# Reading a nanobody interface with SR1P, edit by edit

The target is the GapA-binding peptide SR1P from Bacillales: MAKHDNVTSIQALQTWKAIPEQHREKLVRNVFCGKCGGAVEIVDYSIKKEKHGLLLRGKCRTCSGPVARVVENE

The starting binder is a nanobody (VHH): QLQLVESGGGLVQAGGSMRLSCAASGSLSYYQDGWHRQAPGKQRELVAAILYDYTYYDDSVKGRFTISRDNTKNTVYLQMNSLKVEDTAVYYCARVDGLPPNRPYWGQGTQVTVSS

This is the structural model for those sequences.
């Protein structure tokens, strides 16, 4: 889900969905949360296309703290 | 192997300023950098993080601390202003590689002591 100051574009969503679902599940569950001190699942995230891949920005499922992950598209 | 080396800590009077540096070695495609701190008897906590144009600050440090990164030097900084005694802690930098296993690499830490 897009944040107030970030909008998931159609191109970013298409790039994300081109990744096999099984792999996407692993990616979203392997996001570091500094507040929890470990790997967590990212929820309520937006997807932004950056020059090096995709930026996922959202919340930690456990503590609702802010988390982000970059997914490099080759 | 990725190595992170913190520097810049020490003793400072309350109200003062200090800048921490975290120099990284090794080559990574992209990463999220952060500063954490651990005060005596407390758990390590996230203070600030940066990934590209995204920044995060703990409520206790907003307006006083600024995280930044110099990609040409592969170095991340924490500028700490208006320091308080409660900011006393060991400060650790962390870098999270965006590729699997997507886990943090930690520096050894630098002591920051704020005296009244």
């Amino acid at each position: 889900m897009a944040k107030h100051d970030n909008v998931t574009s159609i191109q970013a969503l298409q790039t994300w969905k081109a990744i096999p679902e099984q792999h996407r599940e692993k990616l979203v569950r392997n996001v570091f949360c500094g507040k929890c001190g470990g790997a967590v699942e990212i929820v309520d995230y937006s997807i932004k296309k950056e020059k090096h891949g995709l930026l996922l920005r959202g919340k930690c499922r456990t503590c609702s703290g802010p988390v982000a992950r970059v997914v490099e598209n080759e | 192997q990725l190595q992170l080396v913190e520097s810049g800590g020490g003793l400072v009077q309350a109200g003062g300023s200090m800048r921490l540096s975290c120099a990284a070695s090794g080559s990574l495609s992209y990463y999220q950098d952060g500063w954490h701190r651990q005060a005596p008897g407390k758990q390590r906590e996230l203070v600030a993080a940066i990934l590209y144009d995204y920044t995060y600050y703990d409520d206790s440090v907003k307006g006083r601390f600024t995280i930044s990164r110099d990609n040409t030097k592969n170095t991340v900084y924490l500028q700490m202003n208006s320091l308080k005694v409660e900011d006393t802690a060991v400060y650790y930098c962390a870098r999270v590689d965006g590729l699997p296993p997507n886990r943090p690499y930690w520096g050894q830490g630098t002591q920051v002591t704020v005296s009244s």

The site spans target strands and loops. It offers nonpolar side chains (Phe32, Leu55, Pro66, Val67, Ala68, Val70) among charged ones (Lys35, Glu50, Arg57, Arg69, Glu72). Numbering runs sequentially along each chain, with no antibody scheme, and CDR1 to CDR3 are the nanobody's variable loops.

Every structure and every effect on binding here is a computational judgment from a structure prediction model, not a measurement. Each candidate is built on, and compared with, the best design so far, called the baseline.

## Lysine in place of Tyr30

With lysine at this CDR1 position, the candidate scores level with the starting design, which remains the baseline. Lys30 lies against target His52 and forms a salt bridge with Glu72. The start has no reliably predicted pose to compare, and these plausible contacts bring no clear gain.

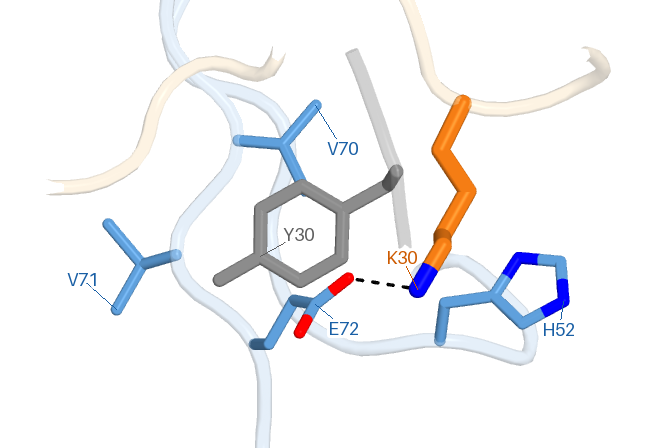
Lysine (orange) in place of Tyr30 (gray), with target His52, Val70 and Glu72 in blue. Throughout, dashed lines are the polar contacts of just the one model drawn; the text goes by what most predictions agree on, which may be fewer bonds.

## Leucine in place of Tyr56

Leucine here in CDR2 makes no appreciable predicted difference and is not kept. It only grazes target Pro66 and Val67, probably too little to anchor the binder.

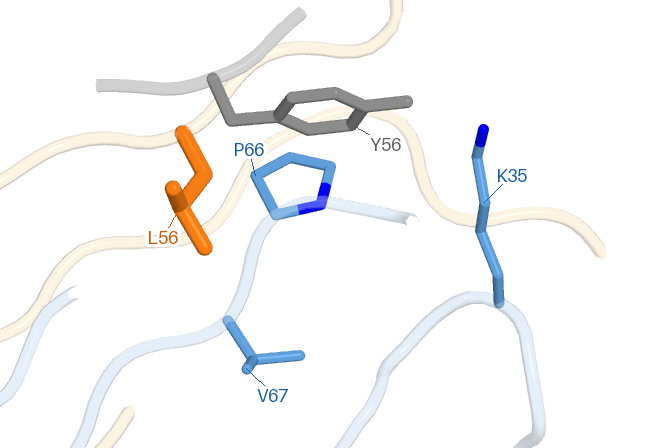
Leucine in place of Tyr56, with target Lys35, Pro66 and Val67.

## Arginine in place of Ser29, glycine in place of Tyr54

Together, arginine and glycine are predicted to stabilize the complex greatly, and both enter the baseline. The binder now has a credible pose, with Arg29 in CDR1 forming a salt bridge to target Glu72 and Gly54 in CDR2 brushing target Arg57. The charge pair may help, as may removing a bulky ring, but their effects cannot be separated.

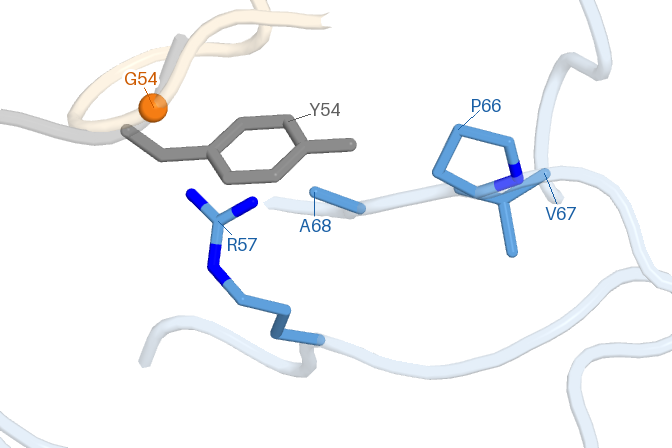
Glycine in place of Tyr54, with target Arg57, Pro66, Val67 and Ala68.

## Lysine in place of Leu51, leucine in place of Thr55

This pair of CDR2 edits scores far below the baseline and leaves the pose uncertain. Leu51 rests on target Pro66 and makes a backbone hydrogen bond to Arg57, whereas Thr55 has no consistent partner. A positive lysine near target Arg57 is a reasonable suspect, though either edit could be responsible.

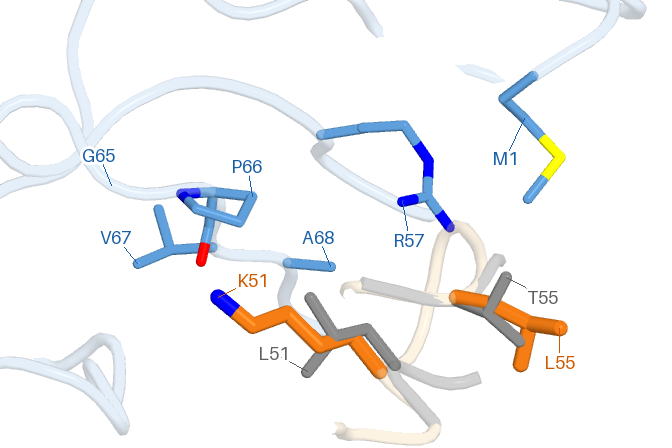
Lysine in place of Leu51 and leucine in place of Thr55, overlaid on the baseline pose with target Arg57 and Pro66.

## Histidine in place of Asp53

Histidine at this CDR2 position is expected to hurt badly. In the baseline, Asp53 forms salt bridges with target Lys48 and Arg57 and touches Leu55. A larger, mostly neutral ring probably cannot replace that charge pairing, and no dependable pose emerges.

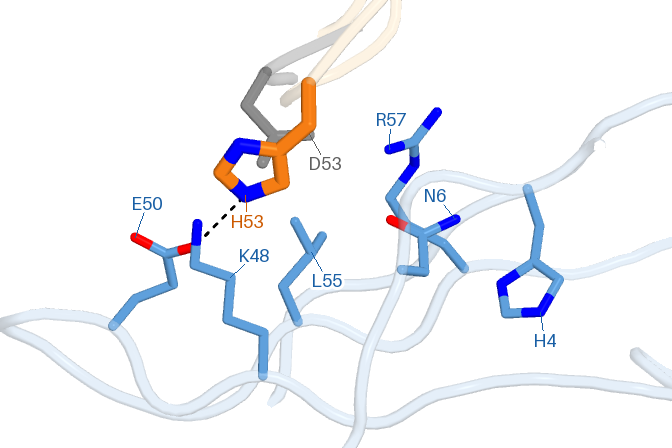
Histidine in place of Asp53, with target Lys48, Glu50, Leu55 and Arg57.

## Phenylalanine in place of Leu51

Phenylalanine is predicted to destabilize the complex severely. The ring contacts target Arg57, Pro66 and Val67, but Leu51's backbone hydrogen bond is gone. Despite some new packing elsewhere, binder Tyr52 loses target Val70 and binder Asp53 loses its salt bridge to Lys48. The extra bulk seems to unseat its neighbours.

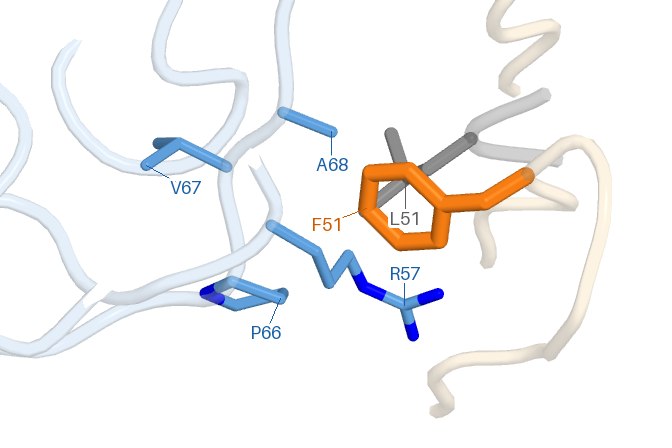
Phenylalanine in place of Leu51, with target Arg57, Pro66 and Val67.

## Phenylalanine in place of Tyr52

This edit removes only a hydroxyl from CDR2, and the candidate scores below the baseline. Both rings sit against target Leu55, Ala68 and Val70, so local packing does not explain the drop. The cost may be indirect: binder Gln32 loses its hydrogen bond to the target Ala68 backbone, and binder Asn102 leaves target Phe32.

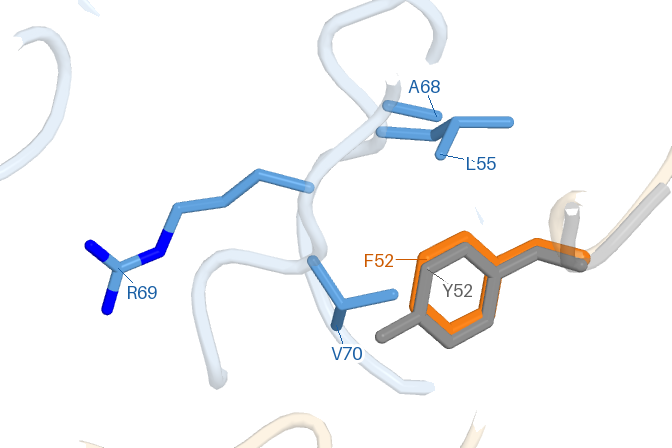
Phenylalanine in place of Tyr52, with target Leu55, Ala68 and Val70.

## Lysine in place of Tyr56

Lysine puts the candidate far below the baseline, without a trustworthy pose. Tyr56 lies against target Pro66, a favourable meeting of aromatic and proline rings. Lysine lacks that flat face and may also be repelled by target Lys35.

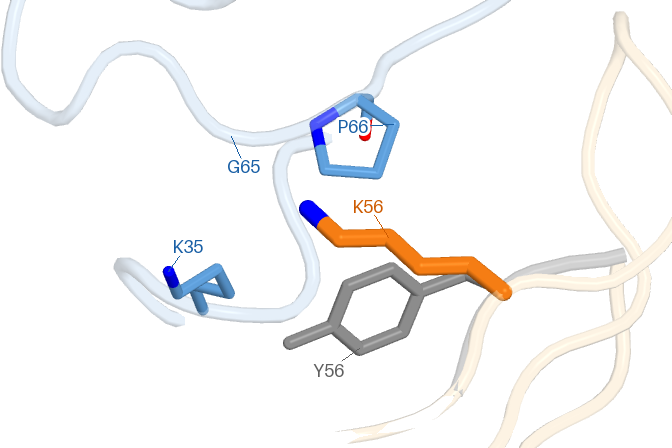
Lysine in place of Tyr56, overlaid on the baseline pose with target Lys35 and Pro66.

## Isoleucine in place of both Asp53 and Val96

The two isoleucines are expected to hurt greatly, and the binder can no longer be placed with confidence. One removes the charge that pairs with target Lys48 and Arg57, while the other enlarges a CDR3 side chain resting on target Phe32. The histidine result points toward the lost charge, but Ile96 is not tested alone.

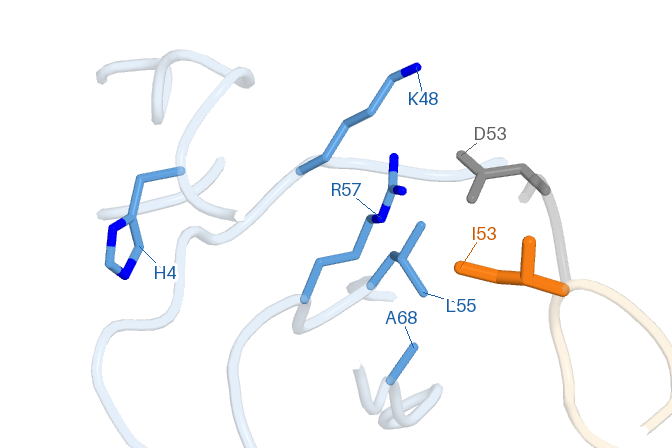
Isoleucine in place of Asp53, with target Lys48, Leu55 and Arg57.

## Valine in place of Asp53

Valine is predicted to destabilize the complex. It touches target Arg57 but cannot form aspartate's salt bridges, and the pose shifts. Binder Tyr30 and Gly98 gain hydrogen bonds to the target backbone, while Gln32 and Leu51 lose their bonds to target Ala68 and Arg57. The exchange apparently fails to repay the missing charge.

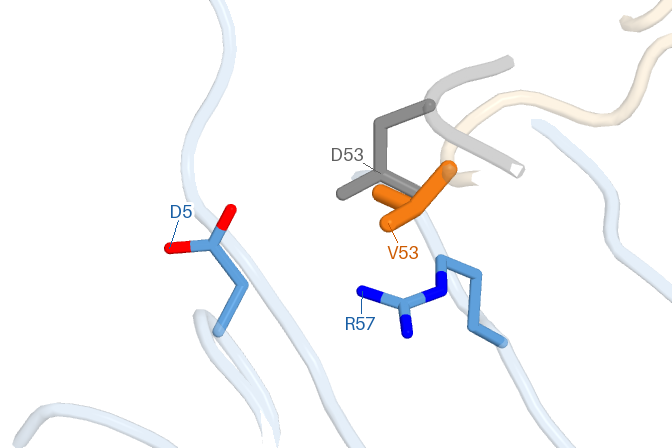
Valine in place of Asp53, with the baseline binder overlaid on the new pose beside target Asp5 and Arg57.

## Glutamate in place of Asp53

Glutamate, the longer acid, scores below the baseline. It preserves the salt bridges to target Lys48 and Arg57 but brings its charge near target Glu50, and the hydrogen bonds from binder Gln32 and Leu51 disappear. In this pose, reach appears to matter as well as charge.

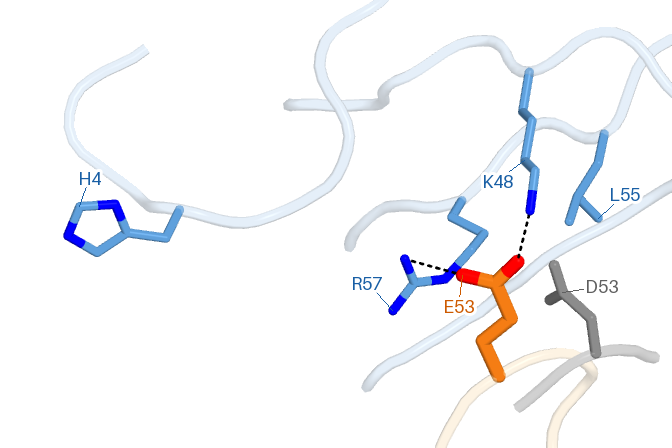
Glutamate in place of Asp53, with target Lys48, Leu55 and Arg57.

## Methionine in place of Leu51, asparagine in place of Thr55

Methionine and asparagine together are expected to hurt. Met51 contacts target Pro66 and Val67 without leucine's backbone hydrogen bond to Arg57, and Asn55, like threonine, finds no lasting partner. As with Phe51, binder Tyr52 loses target Val70 and Asp53 loses target Lys48, which implicates position 51 without proving it.

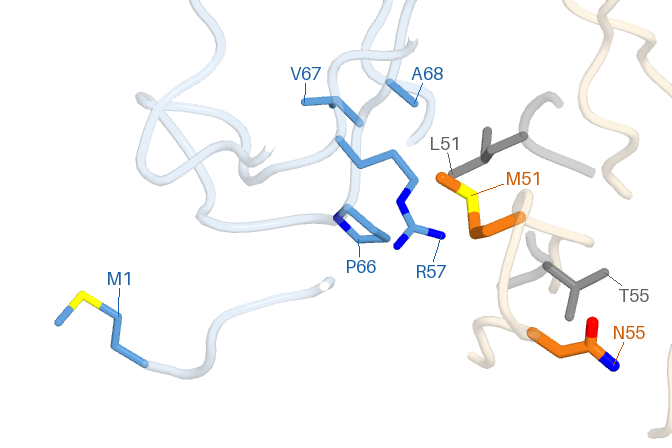
Methionine in place of Leu51 and asparagine in place of Thr55, with target Arg57, Pro66 and Val67.

## Tyrosine in place of Asp53

A large destabilization is predicted for tyrosine, and no reliable pose remains. A bulky neutral ring is presumably a poor substitute for a small acid paired with target Lys48 and Arg57.

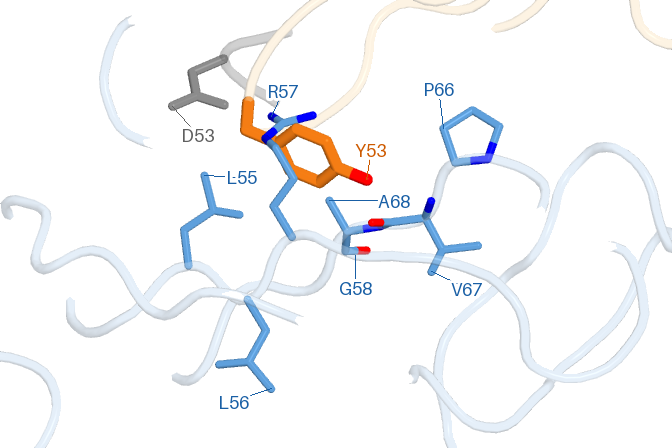
Tyrosine in place of Asp53, overlaid on the baseline pose with target Leu55, Arg57 and Pro66.

## Histidine in place of Tyr56

The histidine candidate scores on a par with the baseline, so tyrosine stays. Histidine maintains the contact with target Pro66, although binder Asn102 slips off target Phe32. A smaller aromatic ring seems able to do much the same job.

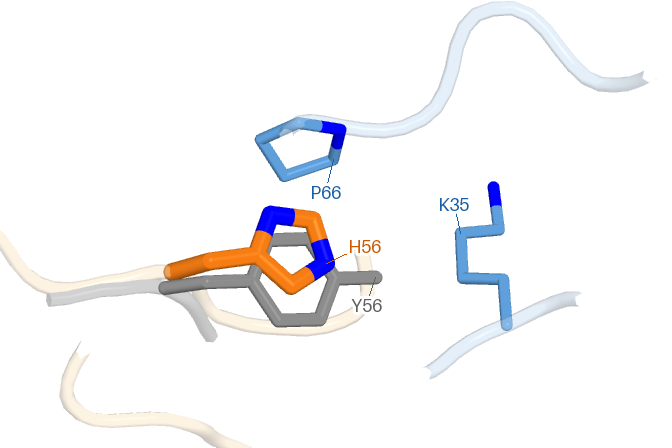
Histidine in place of Tyr56, with target Lys35 and Pro66.

## Leucine in place of Gly98

Leucine in CDR3 is expected to help and joins the baseline. Where glycine has no persistent contact, Leu98 covers target Ala68, Arg69 and Val70 and makes a backbone-to-backbone hydrogen bond with Val70. That bond also appears in lower-scoring candidates with glycine, so the added nonpolar packing is the likelier benefit.

The pose shifts too. Binder Tyr30 engages target Glu50 and His52, and binder Leu99 reaches Val70. In return, the binder gives up Arg29's salt bridge and the hydrogen bonds from Gln32 and Leu51.

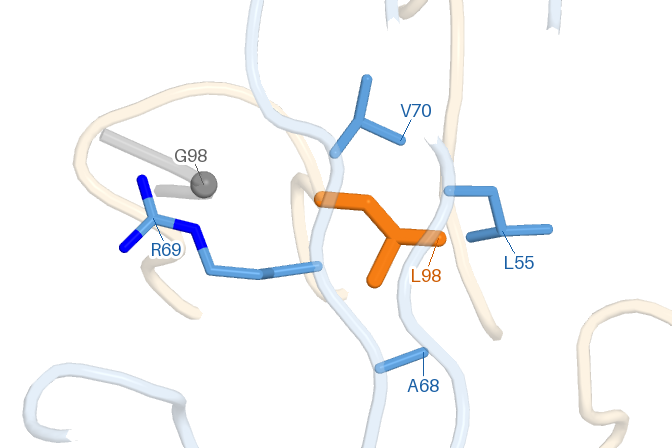
Leucine in place of Gly98, with target Ala68, Arg69 and Val70.

## Methionine in place of Gln32

Methionine in CDR1 is predicted to stabilize the complex and is carried forward. Gln32 now only skims target Ala68, and Met32 lightly touches Pro66, Val67 and Ala68. A nonpolar side chain may suit this patch better than an amide without its partner.

Other contacts rearrange and may contribute. Binder Tyr30 gains a hydrogen bond to target His52, and framework Leu46 moves from target Gly34 to Pro66. Binder Leu51 leaves Pro66 but recovers its bond to target Arg57, while binder Asp53 loses its salt bridge to that arginine.

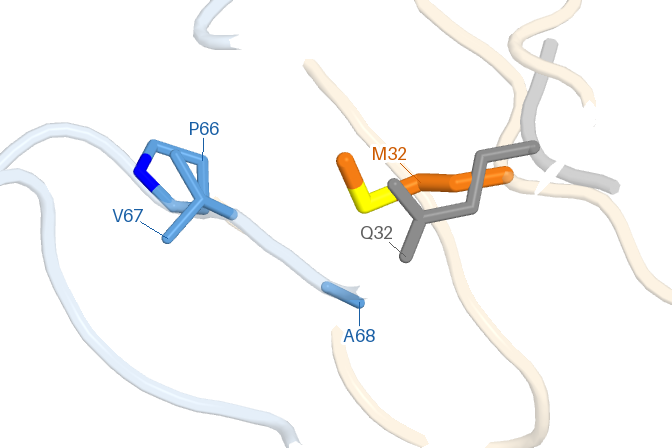
Methionine in place of Gln32, with target Pro66, Val67 and Ala68.

## Lysine in place of Tyr52

With lysine at position 52, the candidate scores below the baseline. Tyrosine's packing against target Leu55 gives way to a salt bridge with Glu50, but the new charge also sits near target Lys48, and binder Leu98 loses its packing against Val70. Repulsion and lost packing probably outweigh the ion pair.

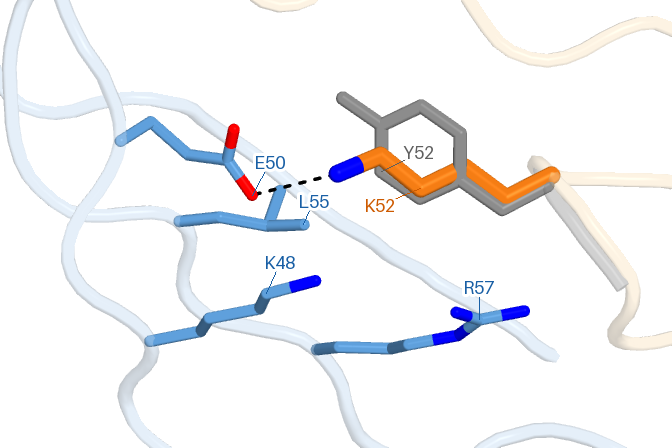
Lysine in place of Tyr52, with target Lys48, Glu50 and Leu55.

## Glutamate in place of Asp53, alongside Met32 and Leu98

On this baseline, glutamate leaves the prediction essentially unchanged and is not adopted. Asp53 now merely brushes target Ala2, and Glu53 does the same to Lys3 and His4. With the salt bridges already gone, length seems to matter little, showing how an edit's effect can depend on the pose.

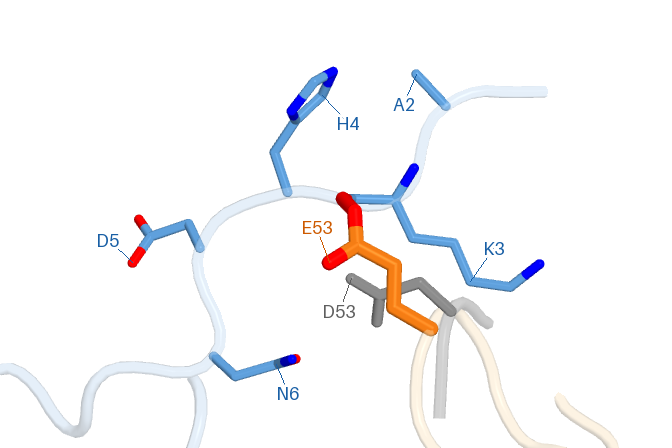
Glutamate in place of Asp53, with target Ala2, Lys3 and His4.

## Aspartate in place of Tyr56

Aspartate is expected to hurt substantially. Tyr56 now hydrogen-bonds to target Lys35 besides lying on Pro66. Asp56 still touches the proline but makes no bond to the lysine. Binder Asp53 regains its salt bridge with target Arg57 as Leu51 loses its hydrogen bond there. Since lysine also scores poorly at position 56, this spot appears to prefer an uncharged ring to either charge.

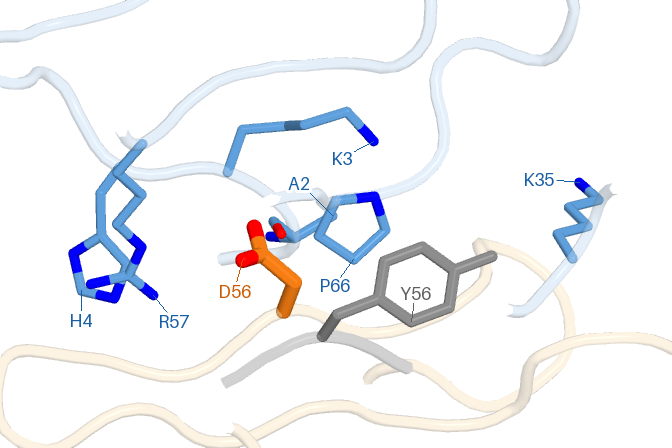
Aspartate in place of Tyr56, with target Lys35, Arg57 and Pro66.

## The resulting design and what SR1P favours

The best design scores far above the start and has a confidently predicted interface. It carries arginine in place of Ser29, methionine in place of Gln32, glycine in place of Tyr54 and leucine in place of Gly98.

Its sequence is: QLQLVESGGGLVQAGGSMRLSCAASGSLRYYMDGWHRQAPGKQRELVAAILYDGTYYDDSVKGRFTISRDNTKNTVYLQMNSLKVEDTAVYYCARVDLLPPNRPYWGQGTQVTVSS

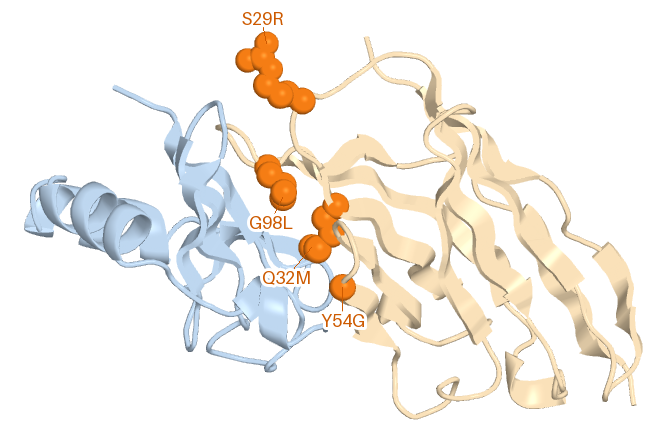
The whole complex, with the target pale blue, the binder pale orange and the side chains that differ from the start as orange spheres.

The predictions favour nonpolar CDR3 packing along the target strand from Ala68 to Glu72, supplied by Leu98, Leu99 and Pro100, with backbone pairing at target Val70. Binder Val96 and Pro104 cover target Phe32, and Asn102 hydrogen-bonds to the target backbone. In CDR1, Arg29 and Tyr30 meet target His52, and methionine is preferred to glutamine at 32. Framework His36 and Leu46 add contacts around target Gly34 and Lys35.

In CDR2, they favour leucine at 51 beside target Arg57, tyrosine at 52 against Leu55, and an aromatic ring at 56 against Pro66. Gly54 is supported only jointly with Arg29. Aspartate is the safest choice at 53, especially when it faces target Lys48 and Arg57. The changes to avoid are extra bulk at 51, lysine or phenylalanine at 52, loss of the acid at 53 while it pairs with those basic residues, and either charge at 56.